# A nanobody against orotidine 5'-phosphate decarboxylase

The starting design was a 121-residue nanobody set against a patch of helices and loops on orotidine 5'-phosphate decarboxylase from Actinobacillus pleuropneumoniae serotype 5b. Every structure and outcome here was computed, and none was measured.

The target: MDNKIIVALDYETEYEALSFVDQVDPSLCRVKVGKEMFTTLGTNFVKQLHERKFDVFLDLKYHDIPNTVARAVRSAADLGVWMVDLHASGGLTMMEEAKKILEPYGKDAPLLIAVTVLTSMEDLDLLQIGINASPMEQVIRLAHLAQRAGLDGVVCSPQEVEVLRTHCGKDFKLVTPGIRPEGSDVGDQRRIMTPKQAIETGSDYLVIGRPITQAQDPLSVLKSINASIR

The starting nanobody: EVQLVESGGGVVQPGGSLRLSCAASGFPIDLGFMSWVRQAPGKGPEWVSSIIGRSGIKLYADSVKGRFTISRDNSKNTLYLQMNSLRPEDTALYYCARDRRRRGRGRIVVSSQGTLVTVSS

A model of the two together, with the target as the first chain:
Amino acid sequence: MDNKIIVALDYETEYEALSFVDQVDPSLCRVKVGKEMFTTLGTNFVKQLHERKFDVFLDLKYHDIPNTVARAVRSAADLGVWMVDLHASGGLTMMEEAKKILEPYGKDAPLLIAVTVLTSMEDLDLLQIGINASPMEQVIRLAHLAQRAGLDGVVCSPQEVEVLRTHCGKDFKLVTPGIRPEGSDVGDQRRIMTPKQAIETGSDYLVIGRPITQAQDPLSVLKSINASIR
Amino acid sequence: EVQLVESGGGVVQPGGSLRLSCAASGFPIDLGFMSWVRQAPGKGPEWVSSIIGRSGIKLYADSVKGRFTISRDNSKNTLYLQMNSLRPEDTALYYCARDRRRRGRGRIVVSSQGTLVTVSS
Repeated sequence: MDNKIIVALDYETEYEALSFVDQVDPSLCRVKVGKEMFTTLGTNFVKQLHERKFDVFLDLKYHDIPNTVARAVRSAADLGVWMVDLHASGGLTMMEEAKKILEPYGKDAPLLIAVTVLTSMEDLDLLQIGINASPMEQVIRLAHLAQRAGLDGVVCSPQEVEVLRTHCGKDFKLVTPGIRPEGSDVGDQRRIMTPKQAIETGSDYLVIGRPITQAQDPLSVLKSINASIR
Repeated sequence: EVQLVESGGGVVQPGGSLRLSCAASGFPIDLGFMSWVRQAPGKGPEWVSSIIGRSGIKLYADSVKGRFTISRDNSKNTLYLQMNSLRPEDTALYYCARDRRRRGRGRIVVSSQGTLVTVSS
């Protein structure tokens, strides 16, 4: 019943994006809308996705002073999105205010997820901004902070899933991008995680882009992935 | 405690208009999706329209776009559906529903009993 697959939409035009979603079944996936598509297409694009019965993860990674982020999160809730995210590095107060503003929505509130350390950042990058910790250490610190603030979960890489499940318990949501279906990749096998492996290791939701959006038959690929995680 | 009570159904000729109302109690209608759904004789439920959260964004099924208008009055906690240019195929039992898109089973949490709309000469 709960759709674990989130398809990352990454298109230049509304036409291309809607042509894709018209090929797939909203019962098999949710969709993610990021900064570029939202900046270009705005709330009307989210409306078009909702009319097609897709749940939307609005992935804008809010990062600002607490009141600004809280109001942005409320605006996302008022759009009817299923999930929205912010940067945990904005701090405990920012995250607490964002969670608090959602309280009147009850079960109608979107899932509120934190991004911890961007996958592009390594030890030196963190040091350059004053963080004397490894990426994994910082990820754990920020995930605990998000959990303390009452957030629903975090975005995490495949390599972080097991550690975060251990540190954050079974109910904290782990949203994992960078997942590749079986047989789609000839790269370093030690660092590749299939949808089945990610779920078994502890991910709650899988964000998958090009392996679905650029497939010859996206619907067939979606069906295969859903079967593999069942 | 949570109730949805609809009214406004009836018999109308093709091309005519009706306005349906749905009074909600026990919860505010402006914090989630509120929907109109219809069920024609011998058919399954068909989603018609929704209005979302405090933004008031309105969604419509292709079959009714340009003819139906969803609206609400938050001070009266009441949802409306203005139906214009009615056709025989719009004949159905119409009901309003509290629609949830996440956390738990099913999208519809509470629905009204329904009001019959018959479009015929």

Numbering runs sequentially along each chain, without an antibody scheme. In CDR1, L31 rested on target P104 and Y105, and F33 on target H50 and G80. CDR2 covered target K47, H50, E51, D78 and L79, while CDR3 arginines gathered around target D108. The framework added salt bridges to target E51 and D152.

## CDR1 and CDR2 around target G80

Trial 1 made F33W, replacing the phenylalanine that lay against target H50 and G80. It ranked higher and became the current lead. Tryptophan kept both contacts and added a hydrogen bond to the G80 backbone, so the gain plausibly came from a ring that could donate a hydrogen bond as well as pack.

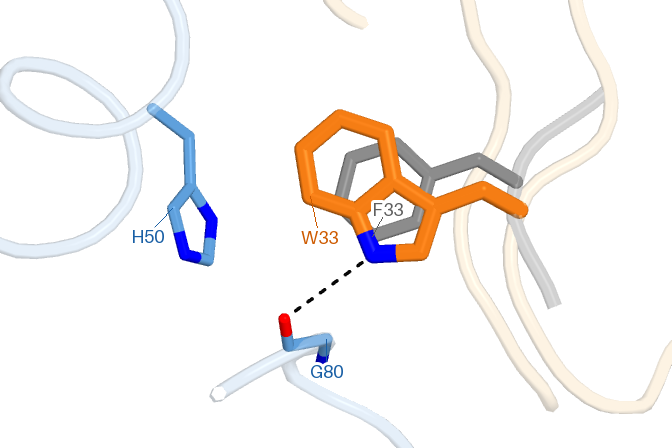
F33W beside target H50 and G80, with the old side chain gray, the new one orange and target residues blue. Throughout, dashed lines are the polar contacts of just the one model drawn; the discussion ignores those that don't recur across predictions.

Trial 2 tried I52F in CDR2, where isoleucine only grazed target H50, D78, L79 and G80. The substitution was predicted to be strongly deleterious. No reliable complex emerged, perhaps because a rigid ring could not fit in that space.

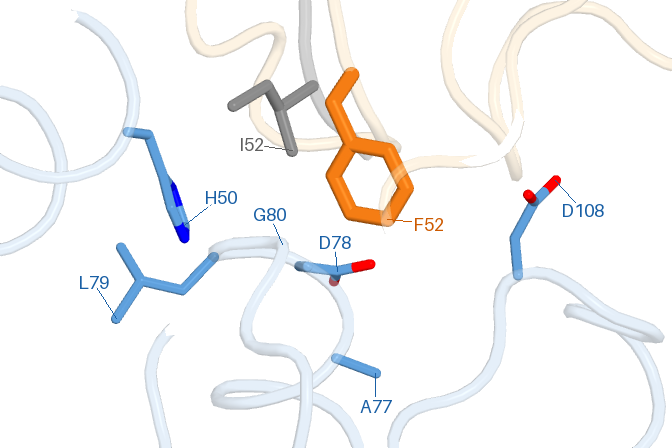
I52F with target H50, A77, D78, L79, G80 and D108.

## CDR3 and the adjoining framework

Trial 3, R105L, replaced a framework arginine that leaned on target S27. It was predicted to be neutral and was not kept. Leucine merely brushed target M1, R30 and D55. Elsewhere, binder R102 gained contacts with target A77 and G80 while binder R54 left target D78, changes that may have cancelled out.

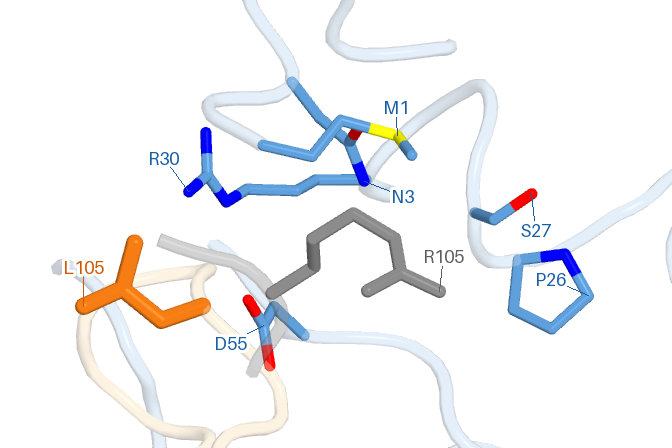
R105L with target M1, N3, P26, S27, R30 and D55.

Trial 4 made V109D at a framework position with no steady target contact. This ranked higher and was carried forward. The aspartate found no steady partner either, so direct contacts did not explain the gain. Binder R100 lost an unfavorable approach to target K107, but binder R98 also lost its salt bridge to target D108.

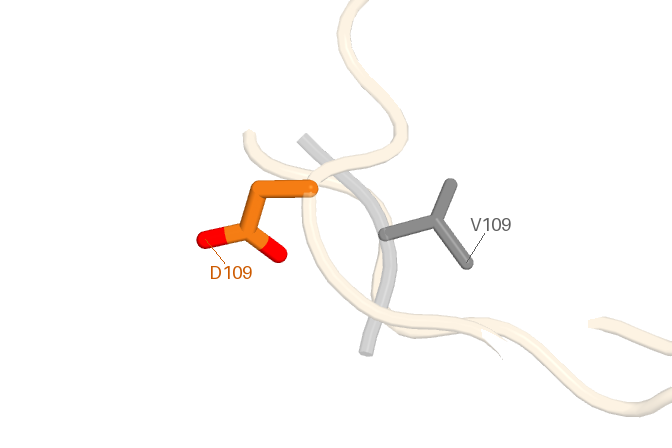
V109D, with no target residue near enough to draw.

Trial 5 combined R100N/R105I. Binder R100 had touched target K107 and formed a salt bridge with target D108, while R105 still lay on target S27. The pair was predicted to be beneficial, and both joined the current lead.

The nanobody shifted, leaving N100 just skimming target K107. I105 settled against target K53, F54 and D55, with a hydrogen bond from its backbone to D55, and binder R101 gained a backbone-to-backbone bond with target K107. Better packing or less crowded positive charge could have helped, but neither substitution was tested alone.

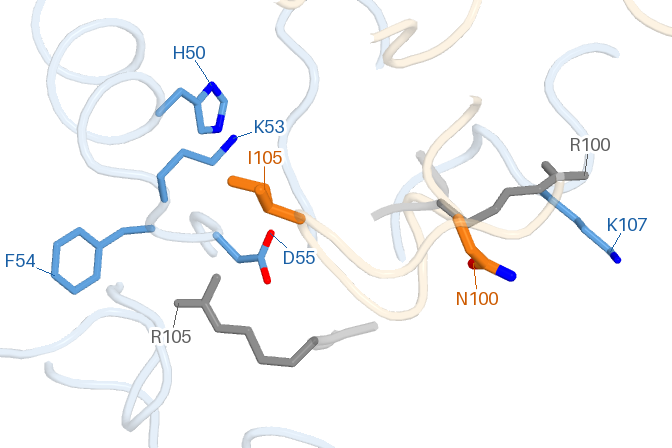
R100N/R105I with target H50, K53, F54, D55 and K107, the old binder overlaid on the new pose.

## The central patch and the edge near target R30

Trial 6, W33N, exchanged the tryptophan that contacted target H50 and G80 for a small amide. It ranked far lower, with no dependable pose. Asparagine can also donate a hydrogen bond, which suggested that the broad aromatic surface was what mattered most.

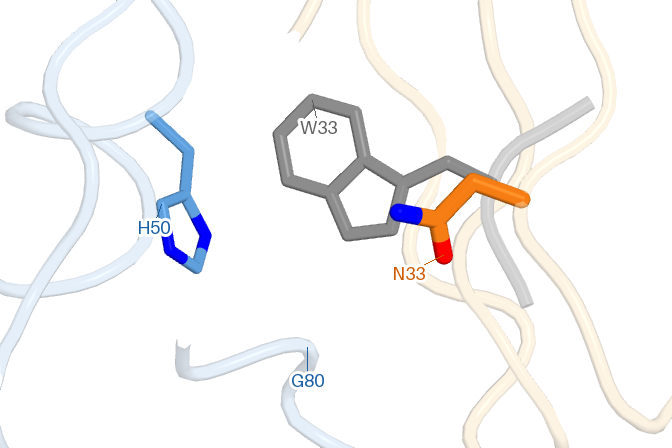
W33N beside target H50 and G80.

Trial 7 made G104D, at a framework glycine in faint contact with target R30, D55 and W82. The prediction was strongly deleterious. In a shifted pose, the aspartate formed salt bridges with target R30 and K173 and a hydrogen bond to target Y205, but sat near the like charge of target D2. Binder R101 lost its hold on target K107 and D108, a cost the new bonds apparently could not repay.

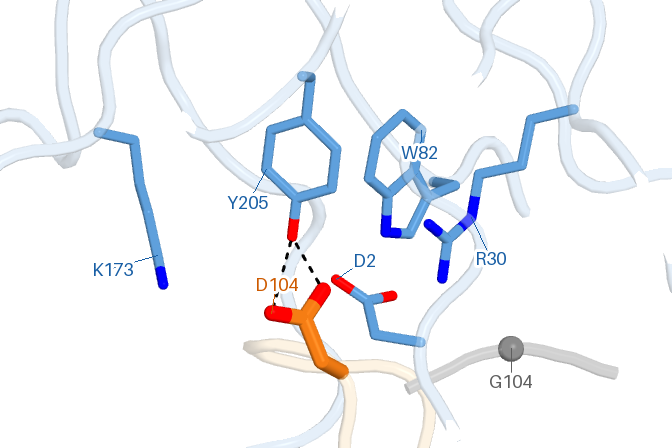
G104D with target D2, R30, W82, K173 and Y205, the old binder overlaid on the new pose.

Trial 8 tested R101L in CDR3. The arginine had made a salt bridge with target D55, hydrogen bonds with the backbones of target G80 and K107, and contacts with target D108 and A109. The variant ranked far lower and could not be placed with confidence. Leucine probably lacked the reach and charge to tie those loops together.

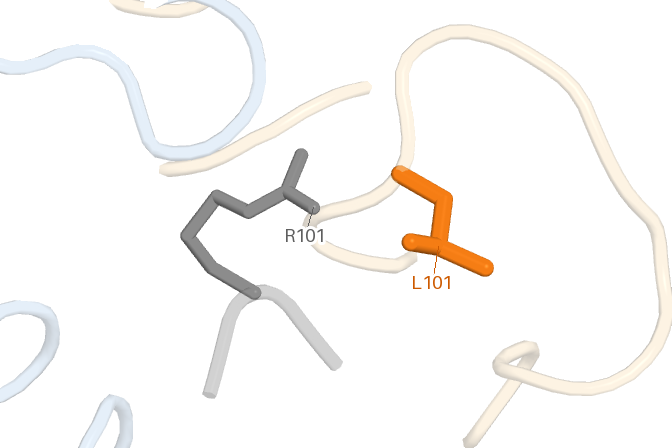
R101L, the old binder overlaid on the new pose, with no target residue near enough to draw.

Trial 9 introduced G53Y in CDR2, where glycine scarcely met target D78. It was probably deleterious in the prediction, and the current lead stayed. Tyrosine reached target D78, G80, Y105 and D108, but the pose moved, and binder W33 lost its hydrogen bond to target G80. The ring may have made room for itself at its neighbors' expense.

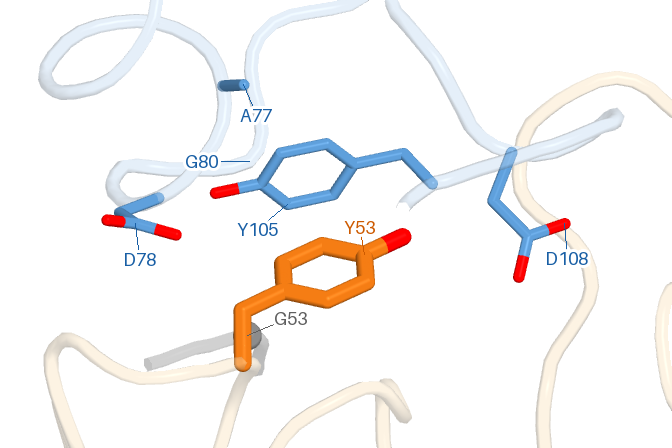
G53Y with target A77, D78, G80, Y105 and D108.

Trial 10, G32A, added a methyl group to a CDR1 glycine lying just within reach of target D108. It ranked about the same and was set aside. Alanine touched D108 just as lightly. Binder R54 gained a salt bridge to target D78 while binder W33 lost its bond to target G80, possibly an even trade.

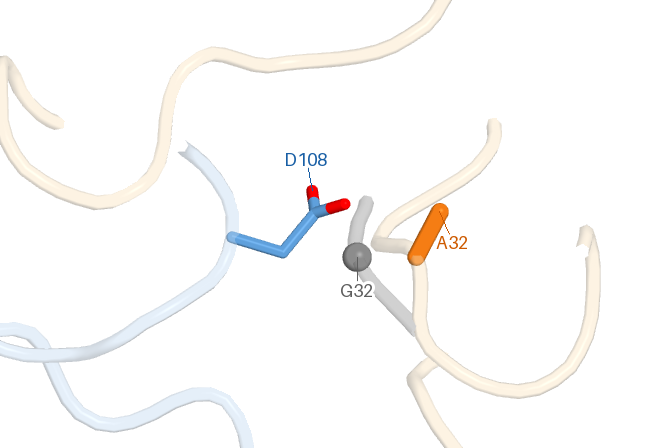
G32A beside target D108.

Trial 11 placed a positive charge, through G104K, at the glycine bordering target R30, D55 and W82. This ranked far below the current lead. Lysine made a backbone-to-backbone bond with target D2 but approached the like charge of target K173, and binder R101 again lost contacts with target K107 and D108. With both charges faring badly, charge alone seemed an unlikely cause.

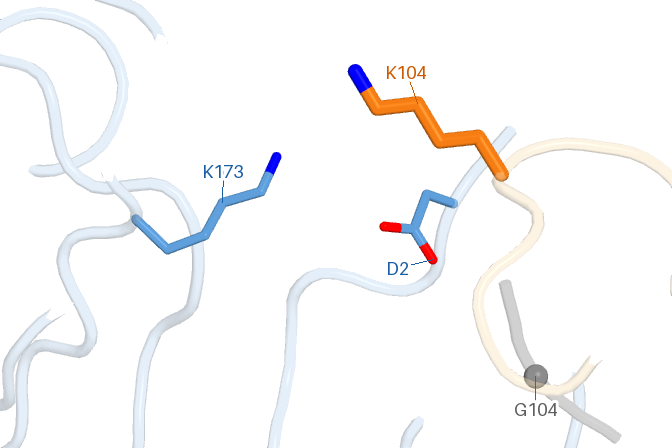
G104K with target D2 and K173, the old binder overlaid on the new pose.

Trial 12 made W33T, putting a short, branched side chain where tryptophan met target H50 and G80. It was predicted to be strongly deleterious and yielded no trustworthy pose. Like asparagine, threonine was presumably too small to cover the surface that either aromatic ring had covered.

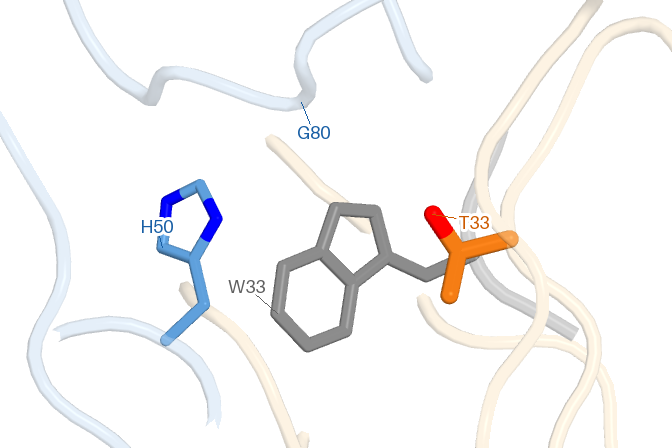
W33T beside target H50 and G80.

Trial 13 paired G32R/G104M. The first glycine had lightly touched target D108, and the second target R30, D55 and W82. Together the substitutions ranked lower. R32 formed a salt bridge with target D108 and M104 lay against target D2, N3 and R30, but the pose shifted and binder W33 lost its bond to target G80. The other results at position 104 made methionine a suspect, though this trial could not separate the two.

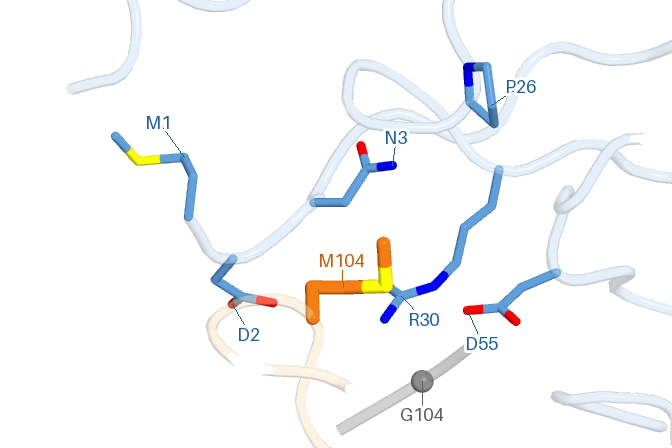
G104M with target M1, D2, N3, P26, R30 and D55, the old binder overlaid on the new pose.

Trial 14 tried G104R at the same glycine beside target R30, D55 and W82. It ranked far lower. In a shifted pose, arginine paired backbones with target D2, and binder R101 lost its backbone bond to target K107. Aspartate and lysine had cost that same bond, suggesting that this stretch needed glycine's small size or backbone freedom.

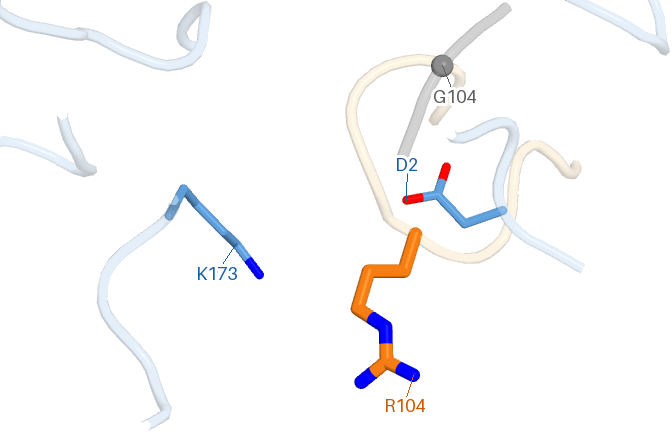
G104R with target D2 and K173, the old binder overlaid on the new pose.

## CDR2 beside target D78

Trial 15, S55H, replaced a serine that was hydrogen-bonded to the backbone of target D78 through both its side chain and its own backbone. It was predicted to be beneficial and became the current lead. Histidine itself hardly touched D78, but neighboring binder R54 gained a backbone hydrogen bond to it and packed against target R74, despite their like charges. The benefit may therefore have been indirect.

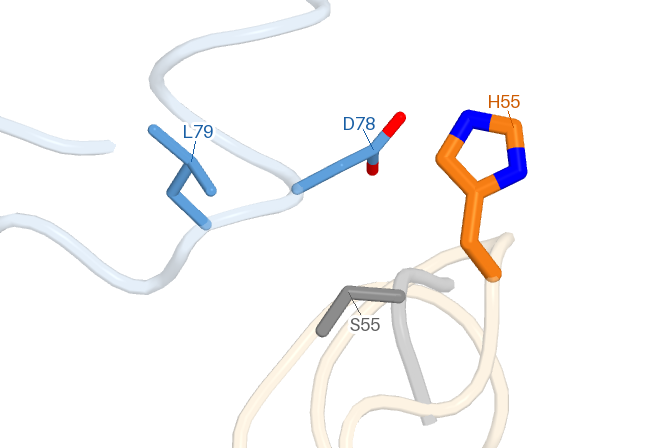
S55H beside target D78 and L79.

## The interface as a whole

The best design overall carried F33W/S55H/R100N/R105I/V109D. It ranked far higher than the start, and its interface was predicted with confidence.

Its sequence: EVQLVESGGGVVQPGGSLRLSCAASGFPIDLGWMSWVRQAPGKGPEWVSSIIGRHGIKLYADSVKGRFTISRDNSKNTLYLQMNSLRPEDTALYYCARDNRRRGIGRIDVSSQGTLVTVSS

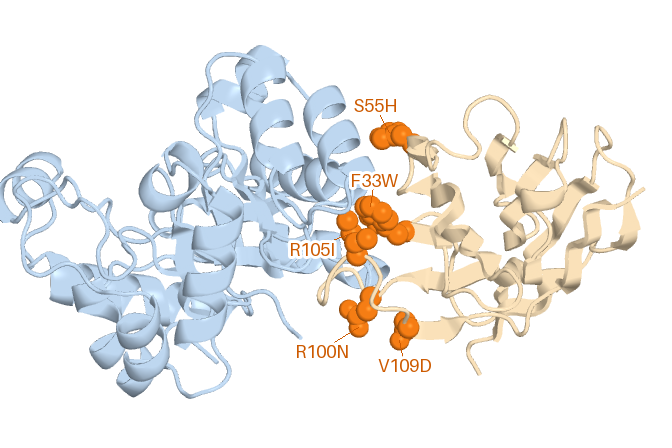
The final complex, with the target pale blue, the binder pale orange and side chains that differ from the start as orange spheres.

The predictions favored two anchors on the binder. One was an aromatic ring at position 33, preferably tryptophan, covering target H50 and bonding to the G80 backbone. The other was arginine at 101, linking target D55, G80 and K107.

Around these, hydrophobic binder residues L31, I57 and L59 lay on the target's helices, and I105, favored together with N100, lay on target K53 and D55. Salt bridges joined binder R54, K65, R98 and R102 to target D78, E51, D108 and D152, respectively, although none of those binder positions was varied. Aspartate was favored at binder position 109, where it eventually paired with target K107, and histidine at 55.

The predictions disfavored small polar residues at binder position 33, leucine at 101, and a bulky ring at 52 and probably at 53. At 104 they preferred glycine to every replacement tried, even one that added salt bridges.